Interviewer: The target is a 14-3-3 domain-containing protein from Pentapetalae: MIAEFKVGNEHKDAAEDTMIAYKAAQDIALTELAPTHPIRLGLALNFSVFYYEILNASEKACSMAKQAFEEAIAELDTLGEESYKDSTLIMQLLRDNLILWTSDMQVLHFFK

The starting antibody Fv, numbered sequentially along each chain, is: VH: EVQLLESGGGLVQPGGSLRLSCAASGFSFSGSYMNWVRQAPGKGLEWVSSISSDGGSTYYADSVKGRFTISRDNSKNTLYLQMNSLRAEDTAVYYCAGSVDRGLFLVWGQGTTVTVSS VL: DIQMTQSPSSLSASVGDRVTITCRSSQRIGAYLNWYQQKPGKAPKLLIFVASMLRSGVPSRFRGSGSETDFTLTISGLQPEDSATYYCQQDLSLLLTFGGGTKVEIK

Structure prediction before any mutation:
């Protein structure tokens, strides 16, 4: 009982700390970076996976991934020559996760 | 802003050759999968060929395999389709289409018309 | 080769009608299904990706549904500007294929 309670509270606290960190990083990325920037896209990818896998919030995960993908395709002309490979790869991974989450496929993608 | 512009279409006799070009601007051509899609008069869309962003992988519909060659020059932001041994059934509007994703056609050109007749 | 079969090949409907277009694949394709709209004399444009996700700027009267082999595009409250030909397209395979198209005409 006490050990289960402690483990449960530590898991909840770790998830809440992760959420706070993701939200803080997201605020900075949305303020400082273009929708096509690989850091902004990679954050959206990993944050959406956190919603899907850790929080079991599949609708929010899909909404976040779709929004990041759509904002990037609306501003394709902001893709820099230095970062376009990373950005386009992450956009592909966002779409692949959306497909996985709307079908029975089980493999998830992350950006390192 | 984001644009694809095809050129090189025209009238050609059966057995002839033609080279199509597609000039890209306003987006990262080098980061994009590129495609040719054609449409015969009064008919539906037919995928013709795809090329990976670095040109390392190429794919062809069975109807054109061995006769058509897709290529790209990333330094010129230009996609090409070399069409050899042309047949009447190759008569179509040819669209250039691009995507950050394989198989998703986000950006389309206006098309160039190829007519193969005697 | 993954064959995509659309039905009907054409339809005629009135403004305000609900229109349903079906697309069937010859094998399971998950949600690797896109929908395009093409108006006469124009290039196609992407409406829906991932079977059900509306592209930004597409009116909410368009809805995509289905997975695996059976897919549906629905237009609820048909408008005059929706007169066009609609194509489904799979991108599970490296060999991409389109459906035969469905022409939607306004009465």
């Amino acid at each position: 009982m006490i050990a289960e309670f402690k483990v449960g509270n530590e898991h909840k606290d770790a998830a809440e700390d992760t959420m706070i960190a993701y939200k803080a990083a997201q605020d900075i990325a949305l303020t400082e970076l273009a929708p096509t920037h690989p850091i902004r896209l990679g954050l959206a990818l990993n944050f959406s996976v956190f919603y899907y896998e850790i929080l079991n919030a599949s609708e929010k995960a899909c909404s976040m991934a779709k929004q990041a993908f759509e904002e990037a395709i609306a501003e394709l002309d902001t893709l820099g020559e230095e970062s376009y490979k990373d950005s386009t790869l992450i956009m592909q991974l966002l779409r692949d996760n959306l497909i996985l989450w709307t079908s029975d496929m089980q493999v998830l993608h992350f950006f390192k | 802003e984001v644009q694809l512009l095809e050129s090189g279409g025209g009238l050609v006799q059966p057995g002839g050759s033609l080279r199509l070009s597609c000039a890209a601007s306003g987006f990262s051509f080098s980061g994009s999968y590129m495609n040719w899609v054609r449409q015969a008069p009064g008919k539906g869309l037919e995928w013709v060929s795809s090329i990976s962003s670095d040109g390392g992988s190429t794919y062809y519909a069975d109807s054109v395999k061995g006769r058509f060659t897709i290529s790209r020059d990333n330094s010129k932001n230009t996609l090409y389709l070399q069409m050899n041994s042309l047949r009447a059934e190759d008569t179509a509007v040819y669209y250039c289409a691009g995507s950050v994703d394989r198989g998703l056609f986000l950006v389309w050109g206006q098309g160039t018309t190829v007519t193969v007749s005697s | 080769d993954i064959q995509m079969t659309q039905s009907p090949s054409s339809l005629s409907a009135s403004v305000g009608d609900r229109v349903t277009i079906t697309c069937r694949s010859s094998q399971r394709i998950g949600a690797y299904l896109n929908w395009y709209q093409q108006k006469p004399g124009k290039a196609p444009k992407l409406l829906i990706f991932v079977a059900s996700m509306l592209r930004s700027g597409v009116p909410s009267r368009f809805r995509g549904s289905g997975s695996e082999t059976d897919f549906t595009l629905t237009i609820s409250g048909l408008q005059p500007e929706d007169s066009a030909t609609y194509y489904c397209q799979q991108d599970l395979s490296l060999l991409l294929t389109f459906g035969g198209g469905t022409k939607v005409e306004i009465k």

Designer: All structures and binding effects here are computed and would need confirming by experiment.

Interviewer: If we make VL A31K, do we lose affinity?

Designer: Yes, predicted affinity falls sharply. VL Ala31 rests against target Ile99 and Thr102, and with lysine no reliable binding arrangement emerges. The long side chain probably lacks room.

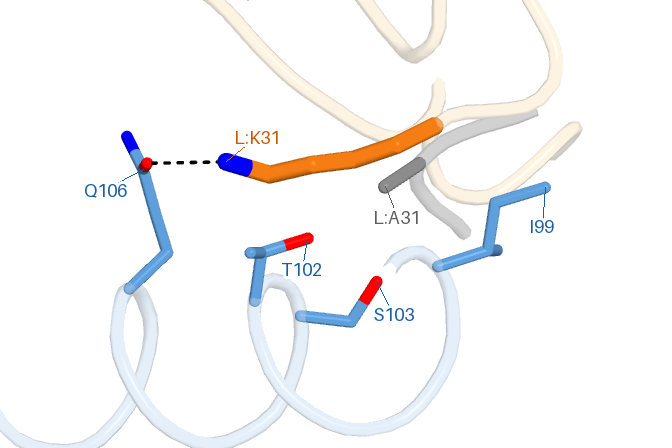
VL A31K beside target Ile99, Thr102 and Ser103, with the old side chain gray, the new one orange and target residues blue. Dashes in these pictures mark polar contacts in a single prediction; the text goes by what most predictions agree on, which may be fewer bonds.

Interviewer: Would VH L106F + VL F49L compromise the hold on the target?

Designer: Yes, severely, the predictions suggest. VH Leu106 normally meets target Ile73, while VL Phe49 lies against target Phe69 and Glu70. This candidate cannot be placed with confidence, and either substitution could be responsible.

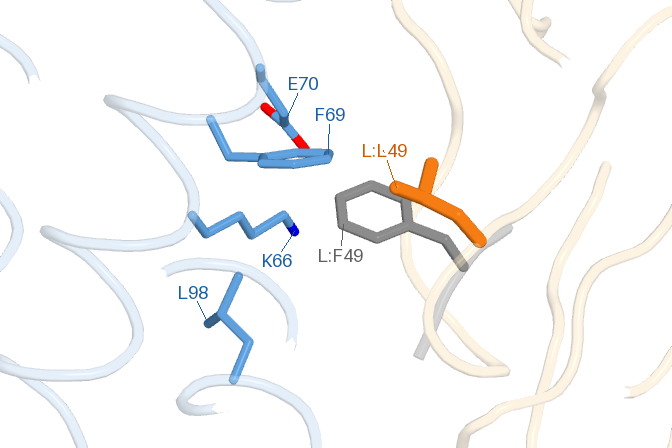
VL F49L with target Lys66, Phe69, Glu70 and Leu98.

Interviewer: Does VL A31Q bind more tightly or more loosely than the working design?

Designer: Much more loosely, as modelled. No dependable fit replaces alanine's contacts with target Ile99 and Thr102. Glutamine is neutral, so size looks a likelier problem than charge.

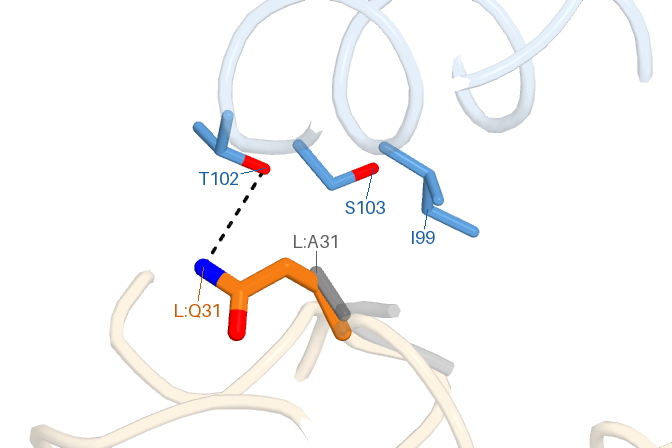
VL A31Q with target Ile99, Thr102 and Ser103.

Interviewer: Is VH D101S + VH L106S predicted to be the better binder?

Designer: No, predicted far worse, with no convincing complex. Serine cannot reproduce the salt bridge from VH Asp101 to target Arg95, and it offers target Ile73 less hydrophobic surface than VH Leu106 does. Either loss, or both, could matter.

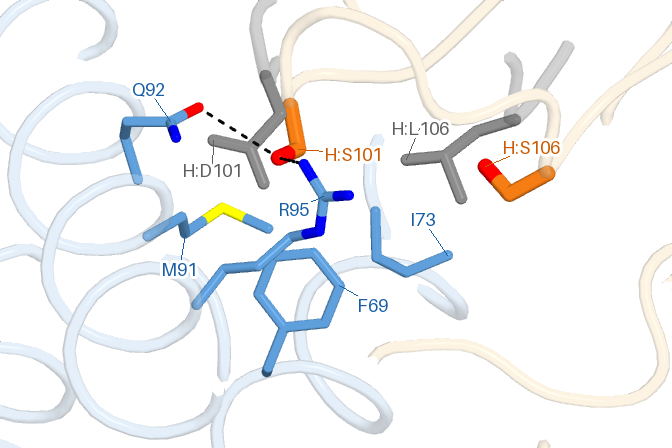
VH D101S + VH L106S with target Ile73, Gln92 and Arg95.

Interviewer: If we make VL S56F, do we lose affinity?

Designer: No, we gain predicted affinity. The backbone hydrogen bond and packing with target Glu70 remain, and phenylalanine also reaches target Gln67. That broader coverage may outweigh the contacts lost between VL Ala31 and target Ile99, and between VL Phe49 and target Glu70. The substitution joins the working design.

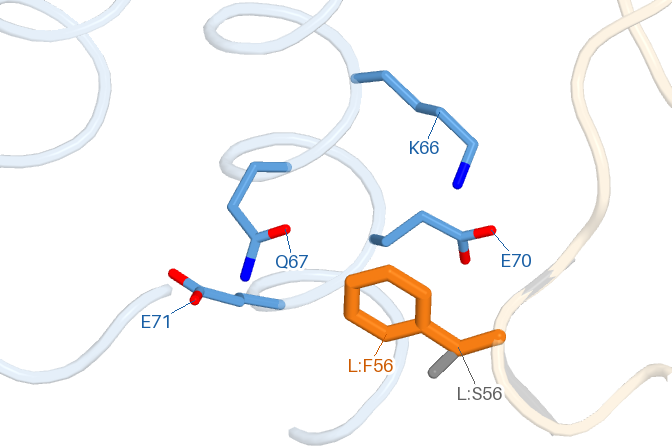
VL S56F with target Lys66, Gln67, Glu70 and Glu71.

Interviewer: Would VL A31I weaken the hold?

Designer: Yes, it is expected to weaken greatly. Alanine still touches target Thr102 in the working design, but isoleucine leaves the binding mode uncertain. Even a hydrophobic replacement seems too bulky.

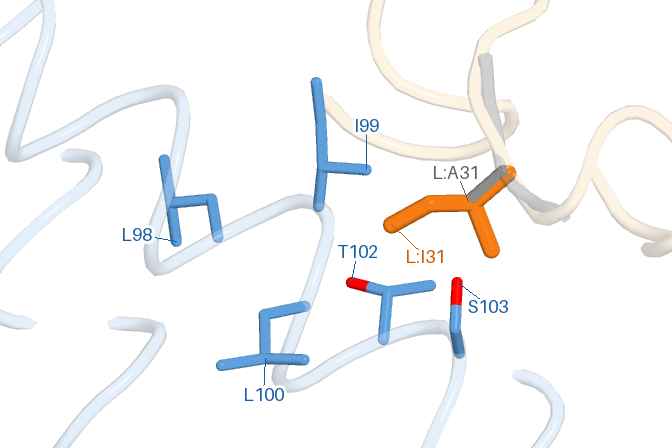
VL A31I laid onto the earlier design's pose, near target Ile99, Thr102 and Ser103.

Interviewer: Does VH S30L make binding tighter or looser?

Designer: Tighter, in the prediction. Both residues sit against target Tyr84, so there is no new partner, but leucine plausibly covers the aromatic ring better than small, polar serine. It is carried forward alongside VL S56F.

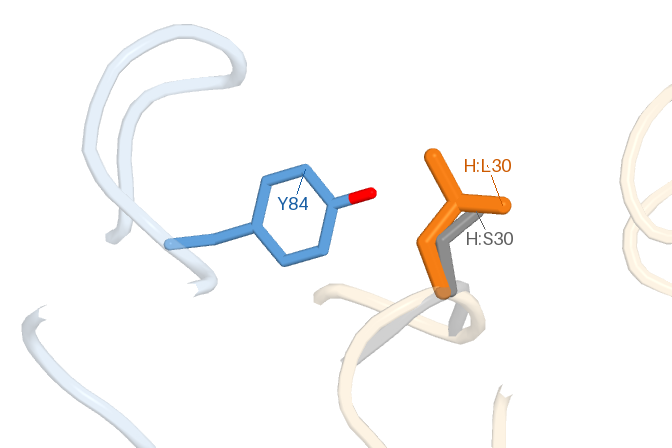
VH S30L with target Tyr84.

Interviewer: Is VL Y32P + VL F56I predicted to bind better?

Designer: No, predicted worse. Proline keeps tyrosine's contact with target Ile99, while isoleucine holds target Glu70 but loses Gln67. VH Phe27 and VH Val100 pick up target Leu76 and Phe69, respectively. Losing either aromatic ring, or constraining the loop with proline, could explain the decline.

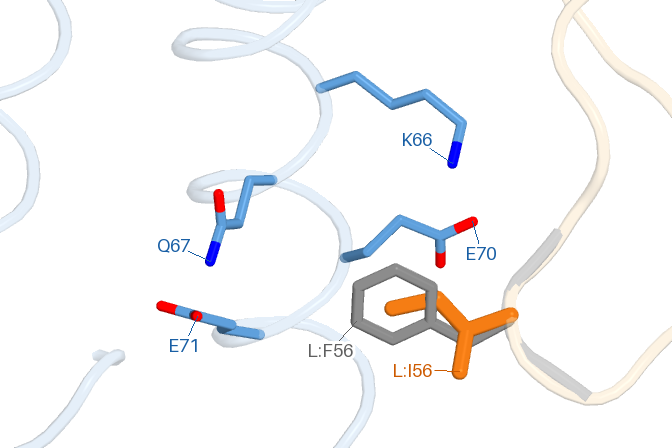
VL F56I with target Gln67 and Glu70.

Interviewer: If we make VH R102S, does affinity drop?

Designer: Yes, computed affinity falls. VH Arg102 only grazes target Arg95, and serine makes no lasting contact, so the contacts do not explain this result.

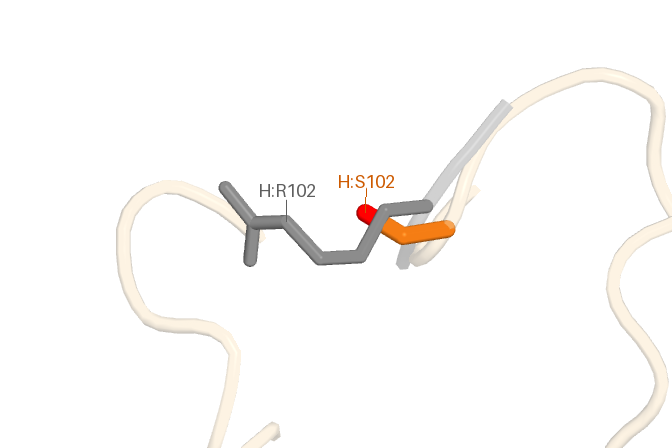
VH R102S, with no target residue near enough to be drawn.

Interviewer: Would VL G30S compromise the hold?

Designer: Unlikely; the predicted hold stays about the same. A faint touch on target Ser103 becomes a hydrogen bond, and VH Phe27 gains target Leu76. The new bond may merely replace one with water. The working design keeps glycine.

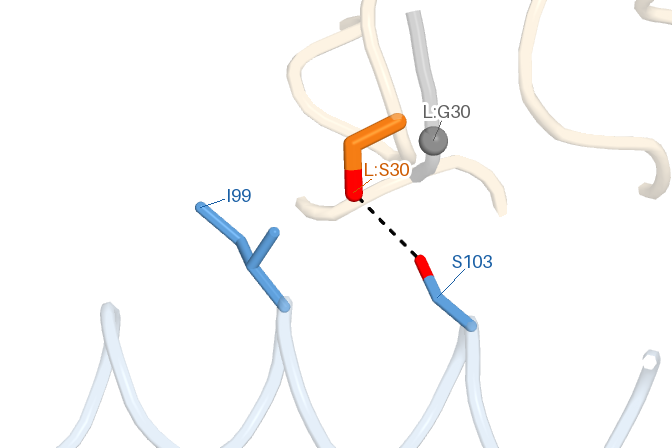
VL G30S with target Ile99 and Ser103.

Interviewer: Does VH L30S + VL A31N bind more tightly or more loosely?

Designer: Far more loosely, by prediction, and without a trustworthy arrangement. This candidate removes the helpful leucine beside target Tyr84 and enlarges the residue facing target Thr102. Crowding would fit the other VL Ala31 substitutions, although asparagine's share is not isolated.

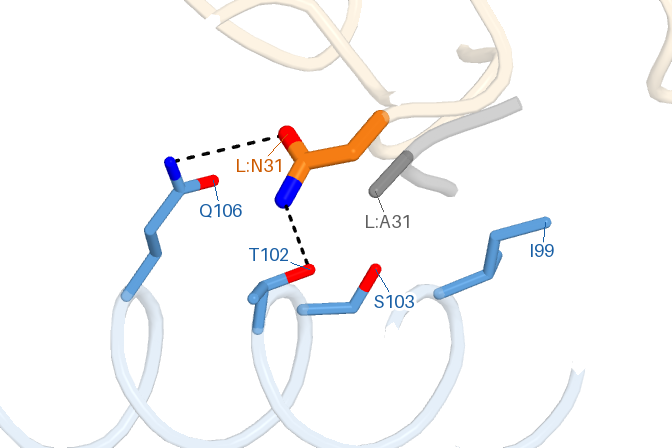
VL A31N with target Ile99, Thr102 and Ser103.

Interviewer: Is VH S28Y + VL G30S predicted to be the better binder?

Designer: Yes, predicted better. Where VH Ser28 only brushes target Leu79, tyrosine lies against both Leu76 and Leu79. VH Val2 gains target Leu76 and Asp77, VH Phe27 gains target Gly80, and VL Ser30 again hydrogen bonds to target Ser103. Since VL G30S alone changes little, the ring covering those leucines probably drives the gain. Both substitutions enter the working design.

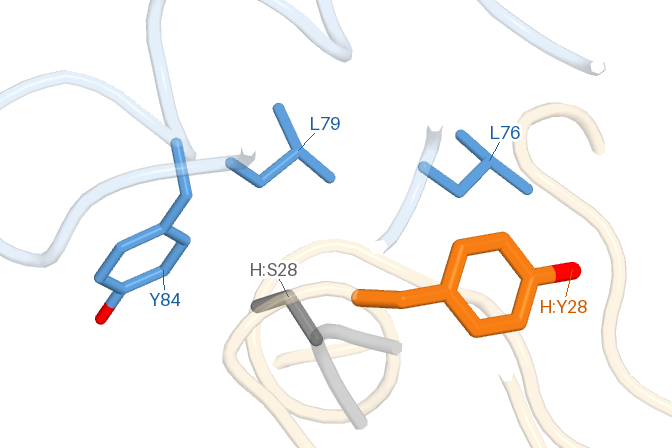
VH S28Y with target Leu76, Leu79 and Tyr84.

Interviewer: If we make VL F49W, do we lose affinity?

Designer: Yes, modelled affinity falls. This framework phenylalanine now contacts target Lys66 and Phe69. Tryptophan keeps those and adds target Glu70, Arg95 and Leu98, hydrogen bonding to Glu70, while VH Tyr28 and VL Ala31 also gain contacts. However, VH Val2 loses target Leu76 and Asp77, and VH Phe27 loses target Leu79. The larger ring may shift the antibody at the expense of that VH patch.

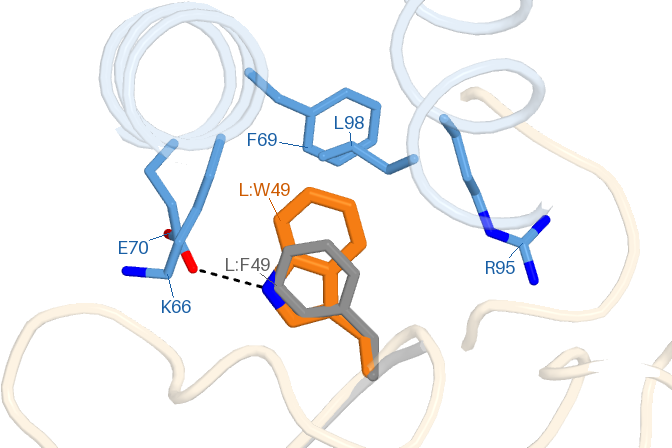
VL F49W with target Lys66, Phe69, Glu70, Arg95 and Leu98.

Interviewer: Would VH Y28S + VL F49W loosen the hold?

Designer: Yes, it is expected to loosen. Tryptophan makes the same expanded contacts, while serine keeps target Leu79 but gives up Leu76. VH Phe27 trades target Leu79 and Gly80 for Leu76, and VH Val2 loses target Asp77. A smaller residue at VH 28 does not appear to rescue the tryptophan.

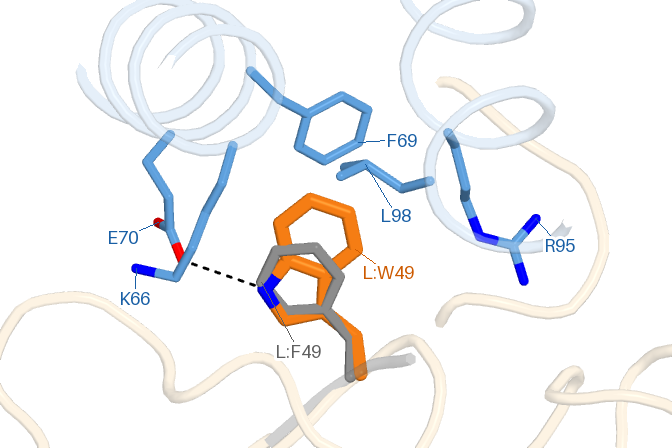
VL F49W in the paired candidate, with target Lys66, Phe69, Glu70, Arg95 and Leu98.

Interviewer: Does VH G31E bind more tightly or more loosely than the working design?

Designer: More loosely, as computed. Glycine's backbone hydrogen bond to target Thr88 gives way to packing against target Tyr84 and Thr88. VH Val2 loses target Asp77, and VH Phe27 loses target Leu79 and Gly80. Fitting a charged side chain here may displace the loop.

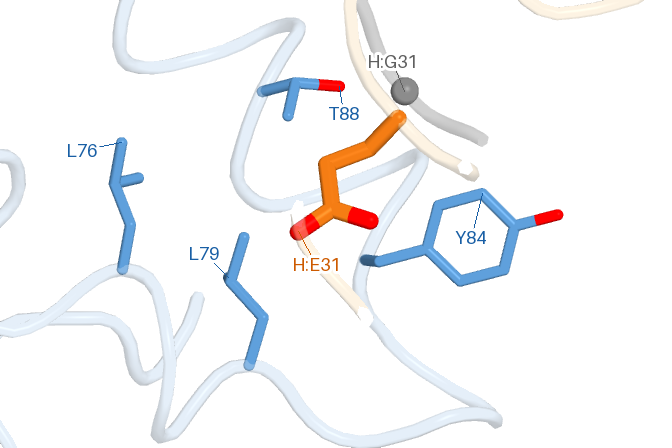
VH G31E with target Leu76, Leu79, Tyr84 and Thr88.

Interviewer: Is VH D101R predicted to be the better binder?

Designer: No, predicted far worse, with no reliable placement. VH Asp101 lies against target Gln92 and forms a salt bridge with target Arg95, although target Asp96 is close. Arginine might suit that acidic neighbour, but it probably turns the attraction to Arg95 into repulsion.

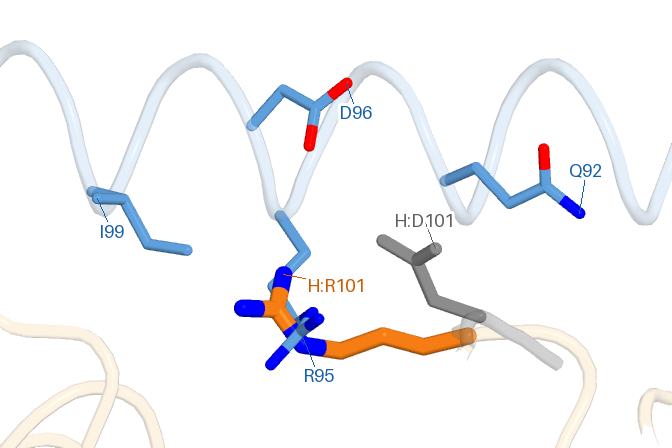
VH D101R laid onto the earlier design's pose, near target Gln92, Arg95 and Asp96.

Interviewer: Which design is best overall?

Designer: The one carrying VH S28Y + VH S30L + VL G30S + VL S56F. It has a confidently modelled interface and is predicted to bind far better than the start: VH: EVQLLESGGGLVQPGGSLRLSCAASGFYFLGSYMNWVRQAPGKGLEWVSSISSDGGSTYYADSVKGRFTISRDNSKNTLYLQMNSLRAEDTAVYYCAGSVDRGLFLVWGQGTTVTVSS VL: DIQMTQSPSSLSASVGDRVTITCRSSQRISAYLNWYQQKPGKAPKLLIFVASMLRFGVPSRFRGSGSETDFTLTISGLQPEDSATYYCQQDLSLLLTFGGGTKVEIK

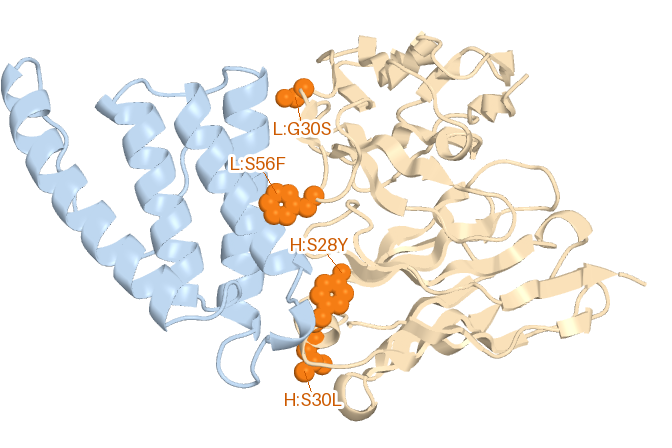
The whole final complex, with the target pale blue, the binder pale orange and side chains that differ from the start as orange spheres.

Interviewer: What does this target want from a binder?

Designer: The predictions favor larger hydrophobic or aromatic side chains in place of certain serines: phenylalanine at VL 56 against target Gln67 and Glu70, leucine at VH 30 against target Tyr84, and probably tyrosine at VH 28 over target Leu76 and Leu79. Serine at VL 30 is tolerated, with no clear benefit alone.

They also favor keeping acidic VH Asp101 beside target Arg95, which pairs with VL Asp91 too. Hydrophobic residues cover the target's helices, with VH Leu104 and VL Phe49 on Phe69, VH Leu106 on Ile73, and VL Tyr32 and VL Val50 on Ile99, though their separate contributions are mostly untested.

The predictions argue against enlarging VL Ala31, reversing the charge at VH 101, or placing glutamate at VH 31, serine at VH 102 or tryptophan at VL 49. Extra contacts at one position may not pay when they disturb the fit elsewhere.